How does a protein grip a surface crowded with arginine and lysine? Their charged tips favor water or polar partners, while their hydrocarbon stems can rest against nonpolar groups. That is the problem at this site on a bacterial transposase IS200-like domain-containing protein, and our binder is a nanobody. All structures and binding changes here are computed, not measured.

Target sequence: MPRANRYFLPDHLWHITHRCHKKEFLLKFAKDRSTWIKWLFEAKKRYGLQVLNYTVTSNHIHLLVHGHEDKDVIPRSLQLVAGRTGQEYNQRKKRKGAFWEDRYHATAVDVDEHLVKCLVYIDMNMVRARVVKHPKEWSHGGYPEIVKPQQRYRIISRDLLKRLLDIDDDLSKVYSGWVQAAVDERTPRQPGWTESVAVGCKVFVEKIKELLGGKACGRRVHEVDKTGSYALKEPVSAYNDVFGGEMGLLRSENRLFWDIYPDI

Starting nanobody: EVQLVESGGGLVQPGGSLTLSCAASGSISSFDLLAWYRQAPGKKRELVAGIDRDGDTDYMDSVKGRFTISRDNAKNSVYLQMNSLRAEDTAVYYCAALEFPGFFEYYYWGQGTLVTVSS

A model of the two together, with the target as the first chain:
């Protein structure tokens, strides 16, 4: 079973990524992506997981969730989803060995415009991959449900999204407009959303740094774009030769790793 | 930018065989996955078969045992041998090459070749 995220603070937004075990494209078939989504629905049903968005690719997942008062909801949900997905795949393929990397990555995301950017970034994943031309064409993500809610098997917490985004009117119209603008602009990859400890305004990122205390030692707050967005980055690698002025460069294997053991 | 060109499609009777070829404009040895997809009328594009850098293959359930994916790095080519063809195998077949620079998936697509299975 993969290790849970160390820091699922209550009332915070978490962008979670989890990759398949090395070099393996274990989610390349639609059947296996659907299995992950089935267990995501089950986690919502069993534990009350508050899902804001998600997407499933051929080798990793993106999941945006709101922190629950019960600190065990997120780690228990991730354990169920990852464990059952891996078990069913291995049984179907008569395969042995790990399905997932040992650890997943979680980035704390600020509210307001940063939440919007993260939601849209997640839905644009398979457009950036050149698999689809628009997120409406990708059935293994949250965009279709955000803009056209179903009566049954709901995964996305649309009422929570409306509250967090301060939207009184039609979420579907507003959100589809934001996504269409991103499609027209062809927004590039932004590593801050998947490789940082936190992304948000300066005040938010500094607050997360304070909440982490000694576990944030050596981490730095960086401005990631000209709109005033900031990121709290992972610690510098022991090998400094990978940092030569490259913005946002942290090794992809350098997730929320705290020396020896996770303690959130 | 790598270009992919499929060939070998056509009309074939049920139970027949066909070999699809995909020629790349450059080296295929650096790609993390090479694959064949298909899209039948009114359906979504679906993965049929994949072959990774180590030569390990994987197939959708309905074609396993009937189809064989292979690669020839020296010829920069990917093949799909299709045996025991059925009417439900009728589709446009697409060659794809996948790379994962850093954290992203990135796909290169061919323009497709039509396979029709009809008596």
């Amino acid at each position: 079973m993969p290790r849970a995220n160390r820091y699922f603070l209550p009332d915070h937004l978490w962008h979670i990524t989890h990759r398949c075990h090395k070099k393996e494209f274990l989610l390349k078939f639609a059947k296996d992506r659907s299995t992950w989504i089935k267990w995501l629905f089950e986690a919502k049903k069993r534990y009350g997981l508050q899902v804001l968005n998600y997407t499933v690719t051929s080798n990793h997942i993106h999941l945006l969730v709101h922190g629950h008062e019960d600190k065990d909801v997120i780690p228990r949900s991730l354990q169920l989803v990852a464990g059952r997905t891996g078990q069913e795949y291995n049984q179907r393929k008569k395969r042995k060995g790990a399905f997932w990397e040992d650890r997943y990555h979680a980035t704390a995301v600020d509210v307001d415009e940063h939440l919007v950017k993260c939601l849209v970034y997640i839905d644009m994943n398979m457009v950036r991959a050149r698999v689809v031309k628009h997120p409406k064409e990708w059935s293994h993500g949250g965009y279709p449900e955000i803009v056209k809610p179903q009566q049954r098997y709901r995964i996305i917490s649309r009422d929570l999204l409306k509250r967090l985004l301060d939207i009184d009117d039609d979420l579907s119209k507003v959100y589809s407009g934001w996504v269409q603008a991103a499609v027209d602009e062809r927004t590039p990859r932004q590593p801050g959303w998947t490789e940082s400890v936190a992304v948000g305004c300066k005040v938010f990122v500094e607050k997360i740094k304070e909440l982490l205390g000694g576990k944030a030692c050596g981490r730095r707050v960086h401005e990631v774009d000209k709109t005033g967005s900031y990121a709290l980055k992972e610690p510098v690698s022991a090998y400094n030769d990978v940092f030569g002025g490259e913005m946002g460069l942290l090794r992809s294997e350098n997730r929320l790793f705290w020396d020896i053991y996770p303690d959130i | 930018e790598v270009q992919l060109v499929e060939s070998g499609g056509g009309l074939v009777q049920p139970g027949g065989s066909l070999t699809l070829s995909c020629a790349a404009s450059g080296s295929i040895s650096s790609f993390d996955l090479l694959a064949w997809y298909r899209q039948a009328p009114g359906k979504k594009r679906e993965l049929v078969a994949g072959i990774d850098r180590d030569g390990d293959t994987d197939y959708m359930d309905s074609v396993k045992g009937r189809f064989t994916i292979s690669r020839d790095n020296a010829k920069n080519s990917v093949y799909l041998q299709m045996n025991s063809l059925r009417a439900e195998d009728t589709a446009v077949y697409y060659c794809a090459a996948l790379e994962f620079p850093g954290f992203f998936e990135y796909y290169y697509w061919g323009q497709g070749t039509l396979v029709t299975v009809s008596s």

Numbering runs sequentially along each chain, not by an antibody scheme. Each edit is made to the parent sequence, meaning the best nanobody so far.

## Tyrosine at 32

Does tyrosine in place of Asp32 undermine what the parent sequence does well?

Result: No, it is predicted to keep pace. This CDR1 position still rests against target Phe25, and the ring also reaches target Lys23. The added contact brings no clear benefit, so Asp32 stays.

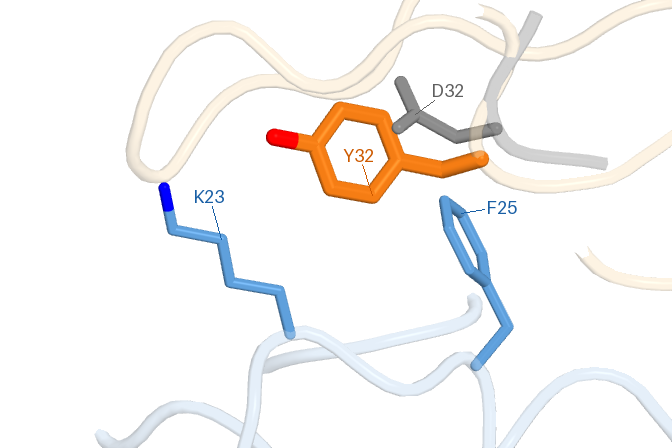
Tyrosine (orange) in place of Asp32 (gray), with target Lys23 and Phe25 (blue). Here and below, any dashes link polar atoms that lie close in one sampled model; the text goes by what most predictions agree on, which may be fewer bonds.

## Isoleucine at 32

Should isoleucine in place of Asp32 go into affinity maturation?

Result: No; predicted binding falls sharply. No reliable bound arrangement emerges. Since aspartate and tyrosine both fit beside target Phe25, isoleucine's branching near the backbone may be the difficulty.

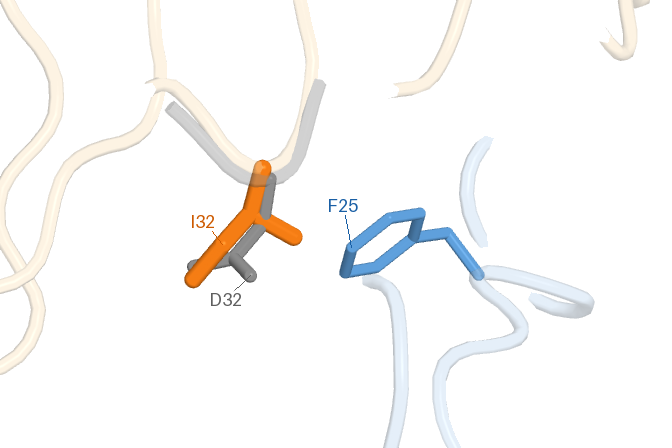
Isoleucine in place of Asp32, overlaid on the parent's pose, with target Phe25.

## Phenylalanine at 33

What happens to binding with phenylalanine in place of Leu33?

Result: It is expected to stay put. The CDR1 leucine touches target Phe25; the larger ring keeps that contact and adds target Lys28, without evident advantage. Leu33 stays.

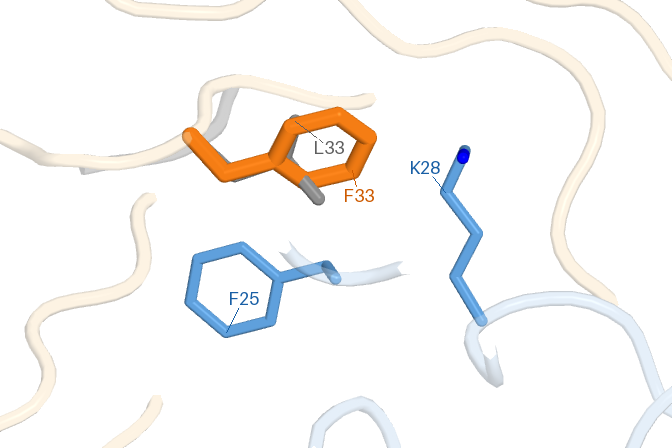
Phenylalanine in place of Leu33, with target Phe25 and Lys28.

## Aspartate at 33

Does the variant with aspartate in place of Leu33 bind more tightly than the parent sequence?

Result: No; modelled binding is far weaker, and the nanobody cannot be placed with confidence. Leucine and phenylalanine both offer target Phe25 a nonpolar surface, whereas a carboxylate would probably shed water there without compensation.

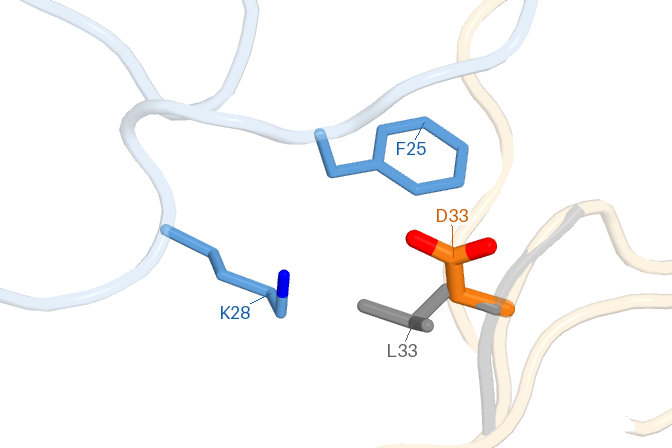
Aspartate in place of Leu33, overlaid on the parent's pose, with target Phe25 and Lys28.

## Alanine at 107

Is alanine in place of Tyr107 an improvement?

Result: No, it is predicted to be on par. This CDR3 position loses its packing against target Ala129 and Val131, but its backbone still hydrogen-bonds to that of Ala129, which may suffice here. Tyr107 stays.

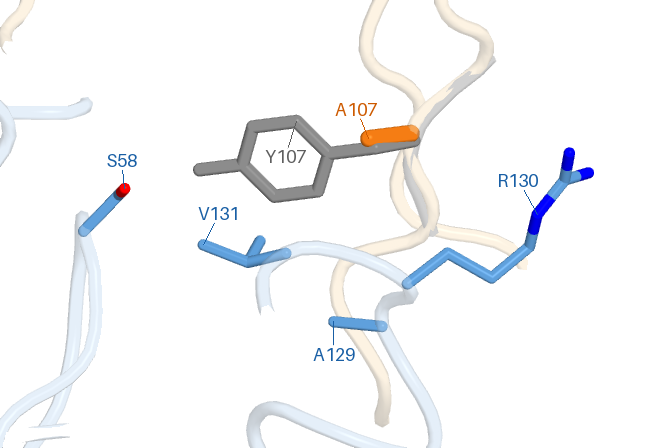
Alanine in place of Tyr107, with target Ser58, Ala129, Arg130 and Val131.

## Valine at 107

How should valine in place of Tyr107 rank against the parent sequence?

Result: Level with it, by prediction. Like alanine, valine preserves the backbone bond to target Ala129 without replacing the ring's packing. The parent sequence is unchanged.

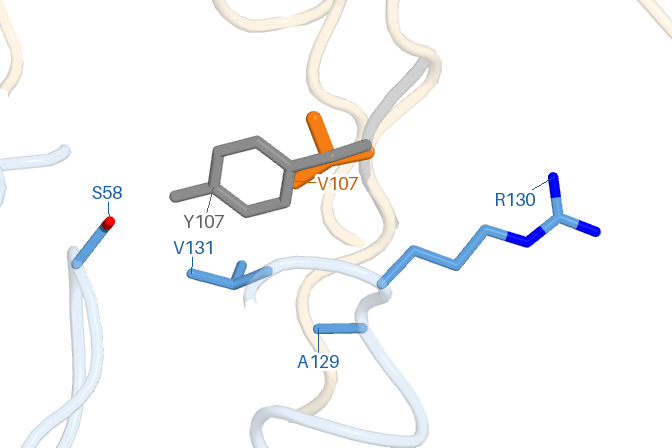
Valine in place of Tyr107, with target Ser58, Ala129, Arg130 and Val131.

## Methionine at 106

Does methionine in place of Tyr106 undermine the parent sequence's hold?

Result: No, it is predicted to build on it. In CDR3, tyrosine both lies against target Arg130 and hydrogen-bonds to it. Methionine keeps only the packing, and its flexible, nonpolar chain may suit the arginine's stem better. Elsewhere, binder Tyr107 gains a hydrogen bond to target Ser58, and binder Phe100 leaves target Phe25. Met106 is carried forward.

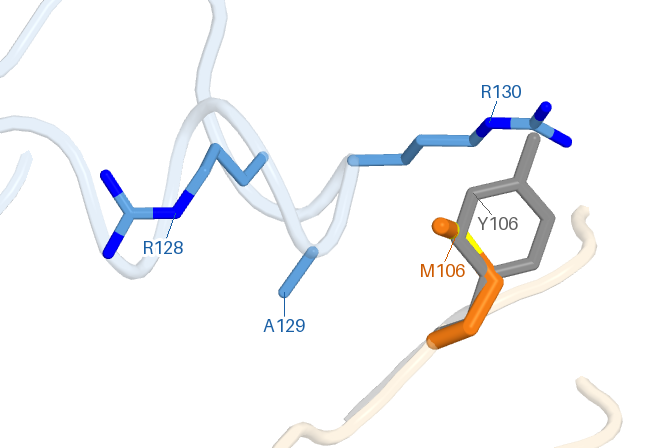
Methionine in place of Tyr106, with target Arg128, Ala129 and Arg130.

## Isoleucine at 107

Does isoleucine in place of Tyr107 belong in affinity maturation?

Result: No; computed binding is far worse, with no dependable placement of the nanobody. Tyrosine's hydrogen bond to target Ser58 is necessarily lost, but that need not be the cause. Alanine and valine are tolerated beside Tyr106, so we cannot separate isoleucine's shape from its new setting beside Met106.

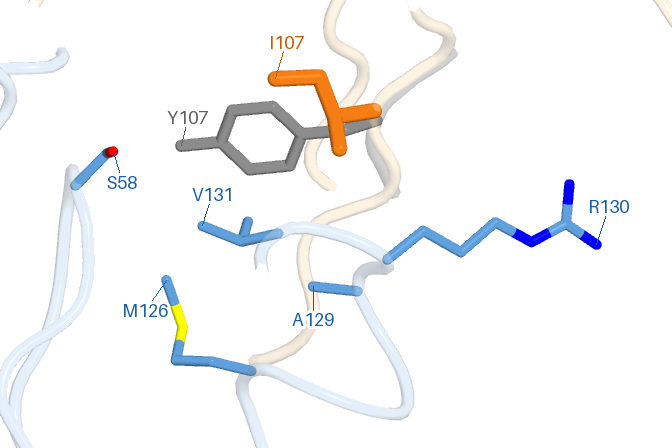
Isoleucine in place of Tyr107, with target Ser58, Met126, Ala129 and Val131.

## Lysine at 107

What happens to binding with lysine in place of Tyr107?

Result: It is predicted to drop steeply. The bound geometry is uncertain, but a positive charge plausibly fits poorly where tyrosine meets the target's nonpolar Ala129 and Val131, close to its Arg130.

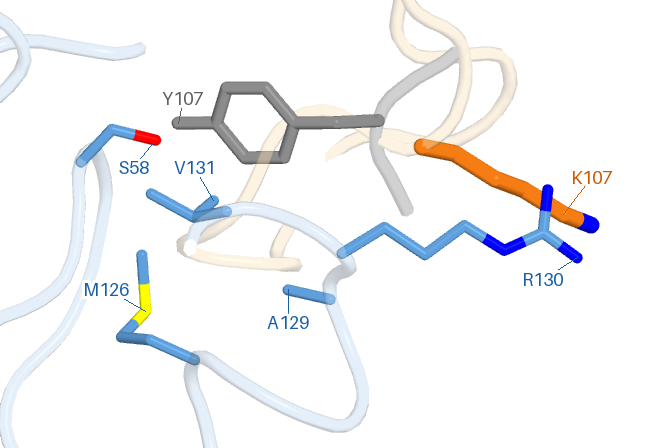
Lysine in place of Tyr107, overlaid on the parent's pose, with target Ala129, Arg130 and Val131.

## Glutamine at 108

Does glutamine in place of Tyr108 make the nanobody bind more tightly?

Result: No; predicted binding is weaker. This CDR3 tyrosine only grazes target Arg130, and glutamine finds no lasting partner. Binder Phe100 also shifts from target Lys23 to Phe25. Direct contacts explain little, so the ring may help shape the loop.

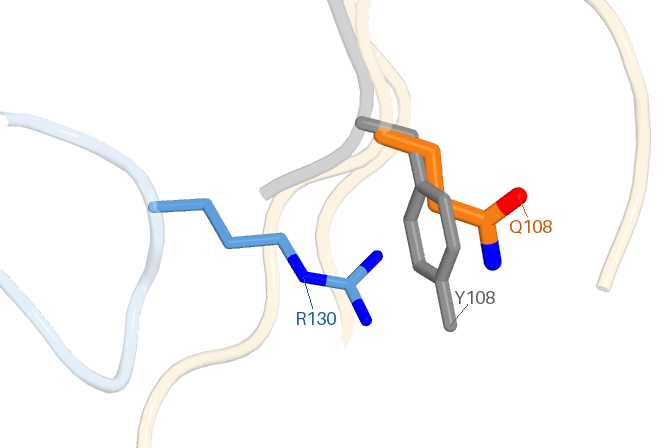
Glutamine in place of Tyr108, with target Arg130.

## Glycine at 103

Is glycine in place of Phe103 an improvement over the parent sequence?

Result: Yes, a predicted improvement. The CDR3 phenylalanine leans on target Arg19, while glycine has no consistent contact. The contacts do not explain the gain, though extra backbone freedom might. Gly103 is carried forward alongside Met106.

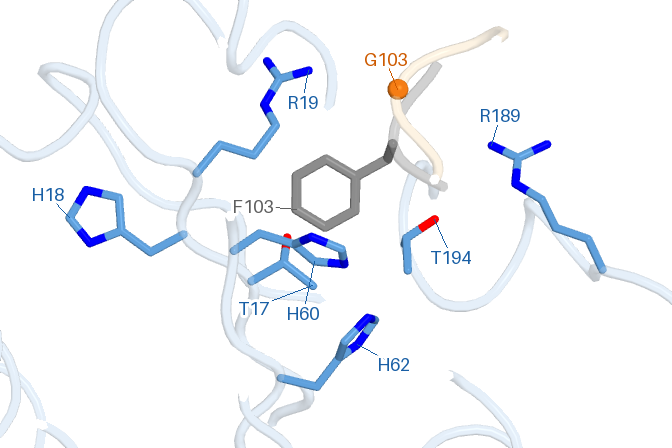
Glycine in place of Phe103, with target Arg19, His60 and Arg189.

## Aspartate at 104

Where does aspartate in place of Phe104 rank against the parent sequence?

Result: Level with it in modelled binding. This CDR3 position keeps its packing against target Arg189 and adds a salt bridge to it, while binder Tyr107 loses its hydrogen bond to target Ser58. These changes may offset each other. Phe104 stays.

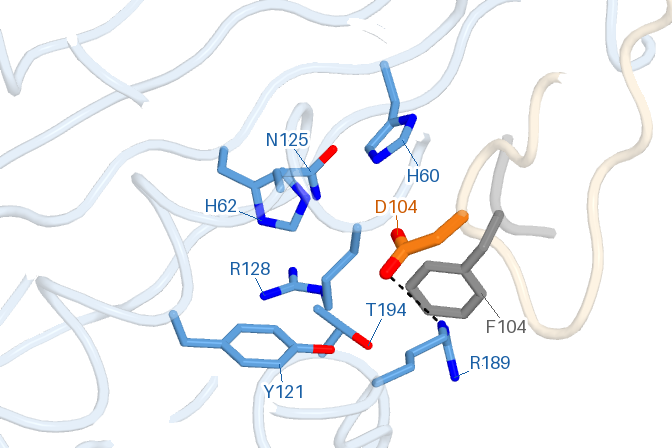
Aspartate in place of Phe104, with target His60, Tyr121 and Arg189.

## Glutamine at 106

Does glutamine in place of Met106 undermine what the parent sequence does well?

Result: Yes, it is predicted to undermine it. Both side chains lie against target Arg130 and are similar in length, but glutamine ends in a polar amide. Since methionine also outranks tyrosine, a flexible, nonpolar chain seems preferred. Met106 stays.

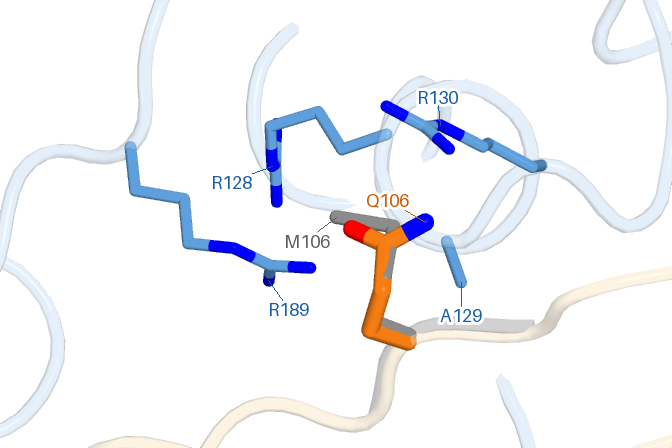
Glutamine in place of Met106, with target Arg128, Ala129, Arg130 and Arg189.

## Aspartate at 100

Should aspartate in place of Phe100 go into affinity maturation?

Result: Yes; it is expected to boost binding. The CDR3 ring rests against target Lys23 and Asn59. Aspartate instead forms a salt bridge with target Arg19 and a hydrogen bond with Asn59, probably a better match for these polar surroundings. Asp100 is carried forward.

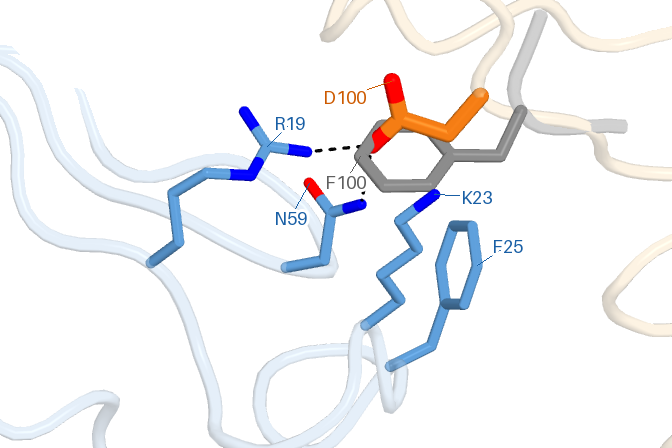
Aspartate in place of Phe100, with target Arg19, Lys23, Phe25 and Asn59.

## Phenylalanine at 103

What happens to binding with phenylalanine back in place of Gly103?

Result: It is predicted to hold steady. With Asp100 present, glycine's backbone hydrogen-bonds to target Arg19, and phenylalanine trades that bond for packing against the same residue. Glycine's earlier advantage apparently depends on the rest of the loop. Gly103 stays.

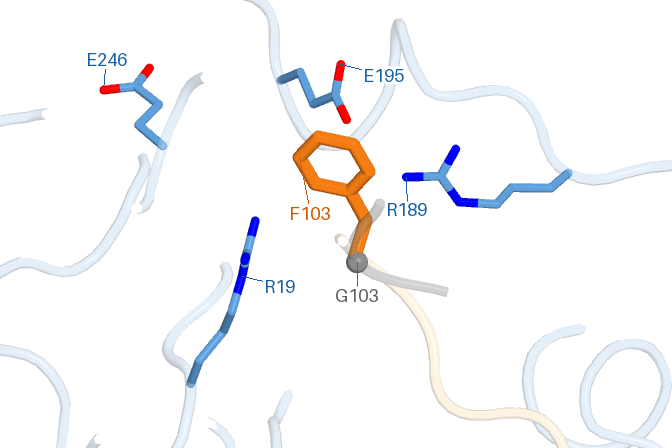
Phenylalanine in place of Gly103, with target Arg19, Arg189, Glu195 and Glu246.

## Tryptophan at 104

Does the variant with tryptophan in place of Phe104 bind more tightly than the parent sequence?

Result: No, computed binding is essentially unchanged. Either ring sits against target Arg189, and the larger one finds no new partner. Phe104 stays.

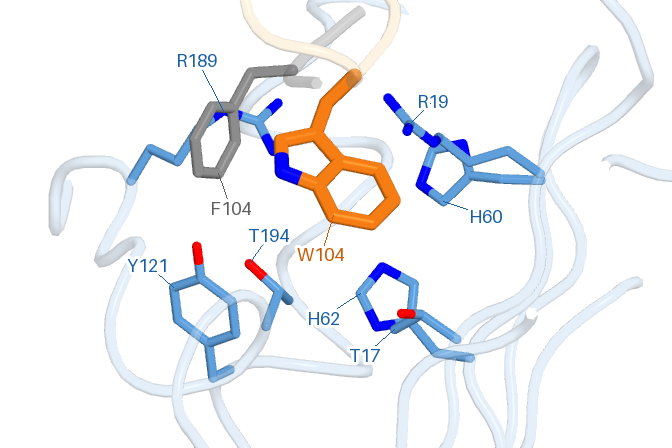
Tryptophan in place of Phe104, with target His60, Tyr121 and Arg189.

## The design and its site

The best design combines Asp100, Gly103 and Met106. Its predicted binding is far better than that of the starting nanobody, and its interface is modelled with confidence.

Final nanobody: EVQLVESGGGLVQPGGSLTLSCAASGSISSFDLLAWYRQAPGKKRELVAGIDRDGDTDYMDSVKGRFTISRDNAKNSVYLQMNSLRAEDTAVYYCAALEDPGGFEMYYWGQGTLVTVSS

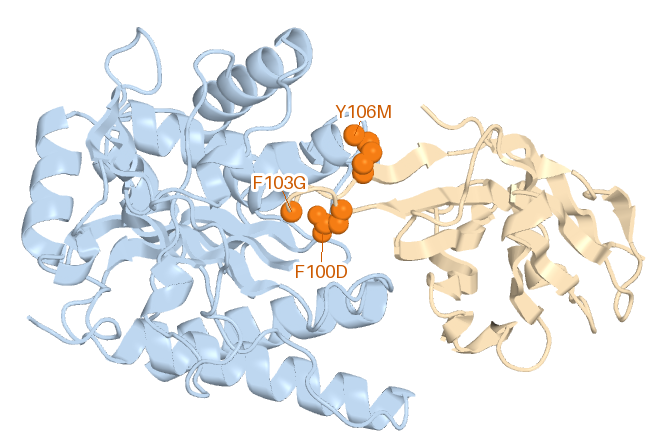
The final complex, with the target pale blue, the binder pale orange and the side chains that differ from the start as orange spheres.

So what does this target want? The predictions favor acidic side chains that meet specific basic partners. Binder Asp100 pairs with target Arg19. In the framework, untested by these edits, Asp58 pairs with target Lys28 and Lys93, Asp61 pairs with target Lys31 and Arg92, and Leu47 and Met60 cover target Phe29. Yet a salt bridge guarantees nothing: at binder position 104, aspartate and aromatic rings fare alike against target Arg189.

Along CDR3, the predictions favor flexible, nonpolar methionine at 106 against target Arg130, flanked by hydrogen bonds from binder Glu105 to target Thr57 and Ser58, and from the Tyr107 backbone to target Ala129. Position 103 accepts glycine or phenylalanine once Asp100 is present. In CDR1, position 32 accepts aspartate or tyrosine, and 33 prefers a nonpolar side chain. The predictions argue against isoleucine at 32, aspartate at 33, glutamine at 106 or 108, and, at least beside Met106, isoleucine or lysine at 107.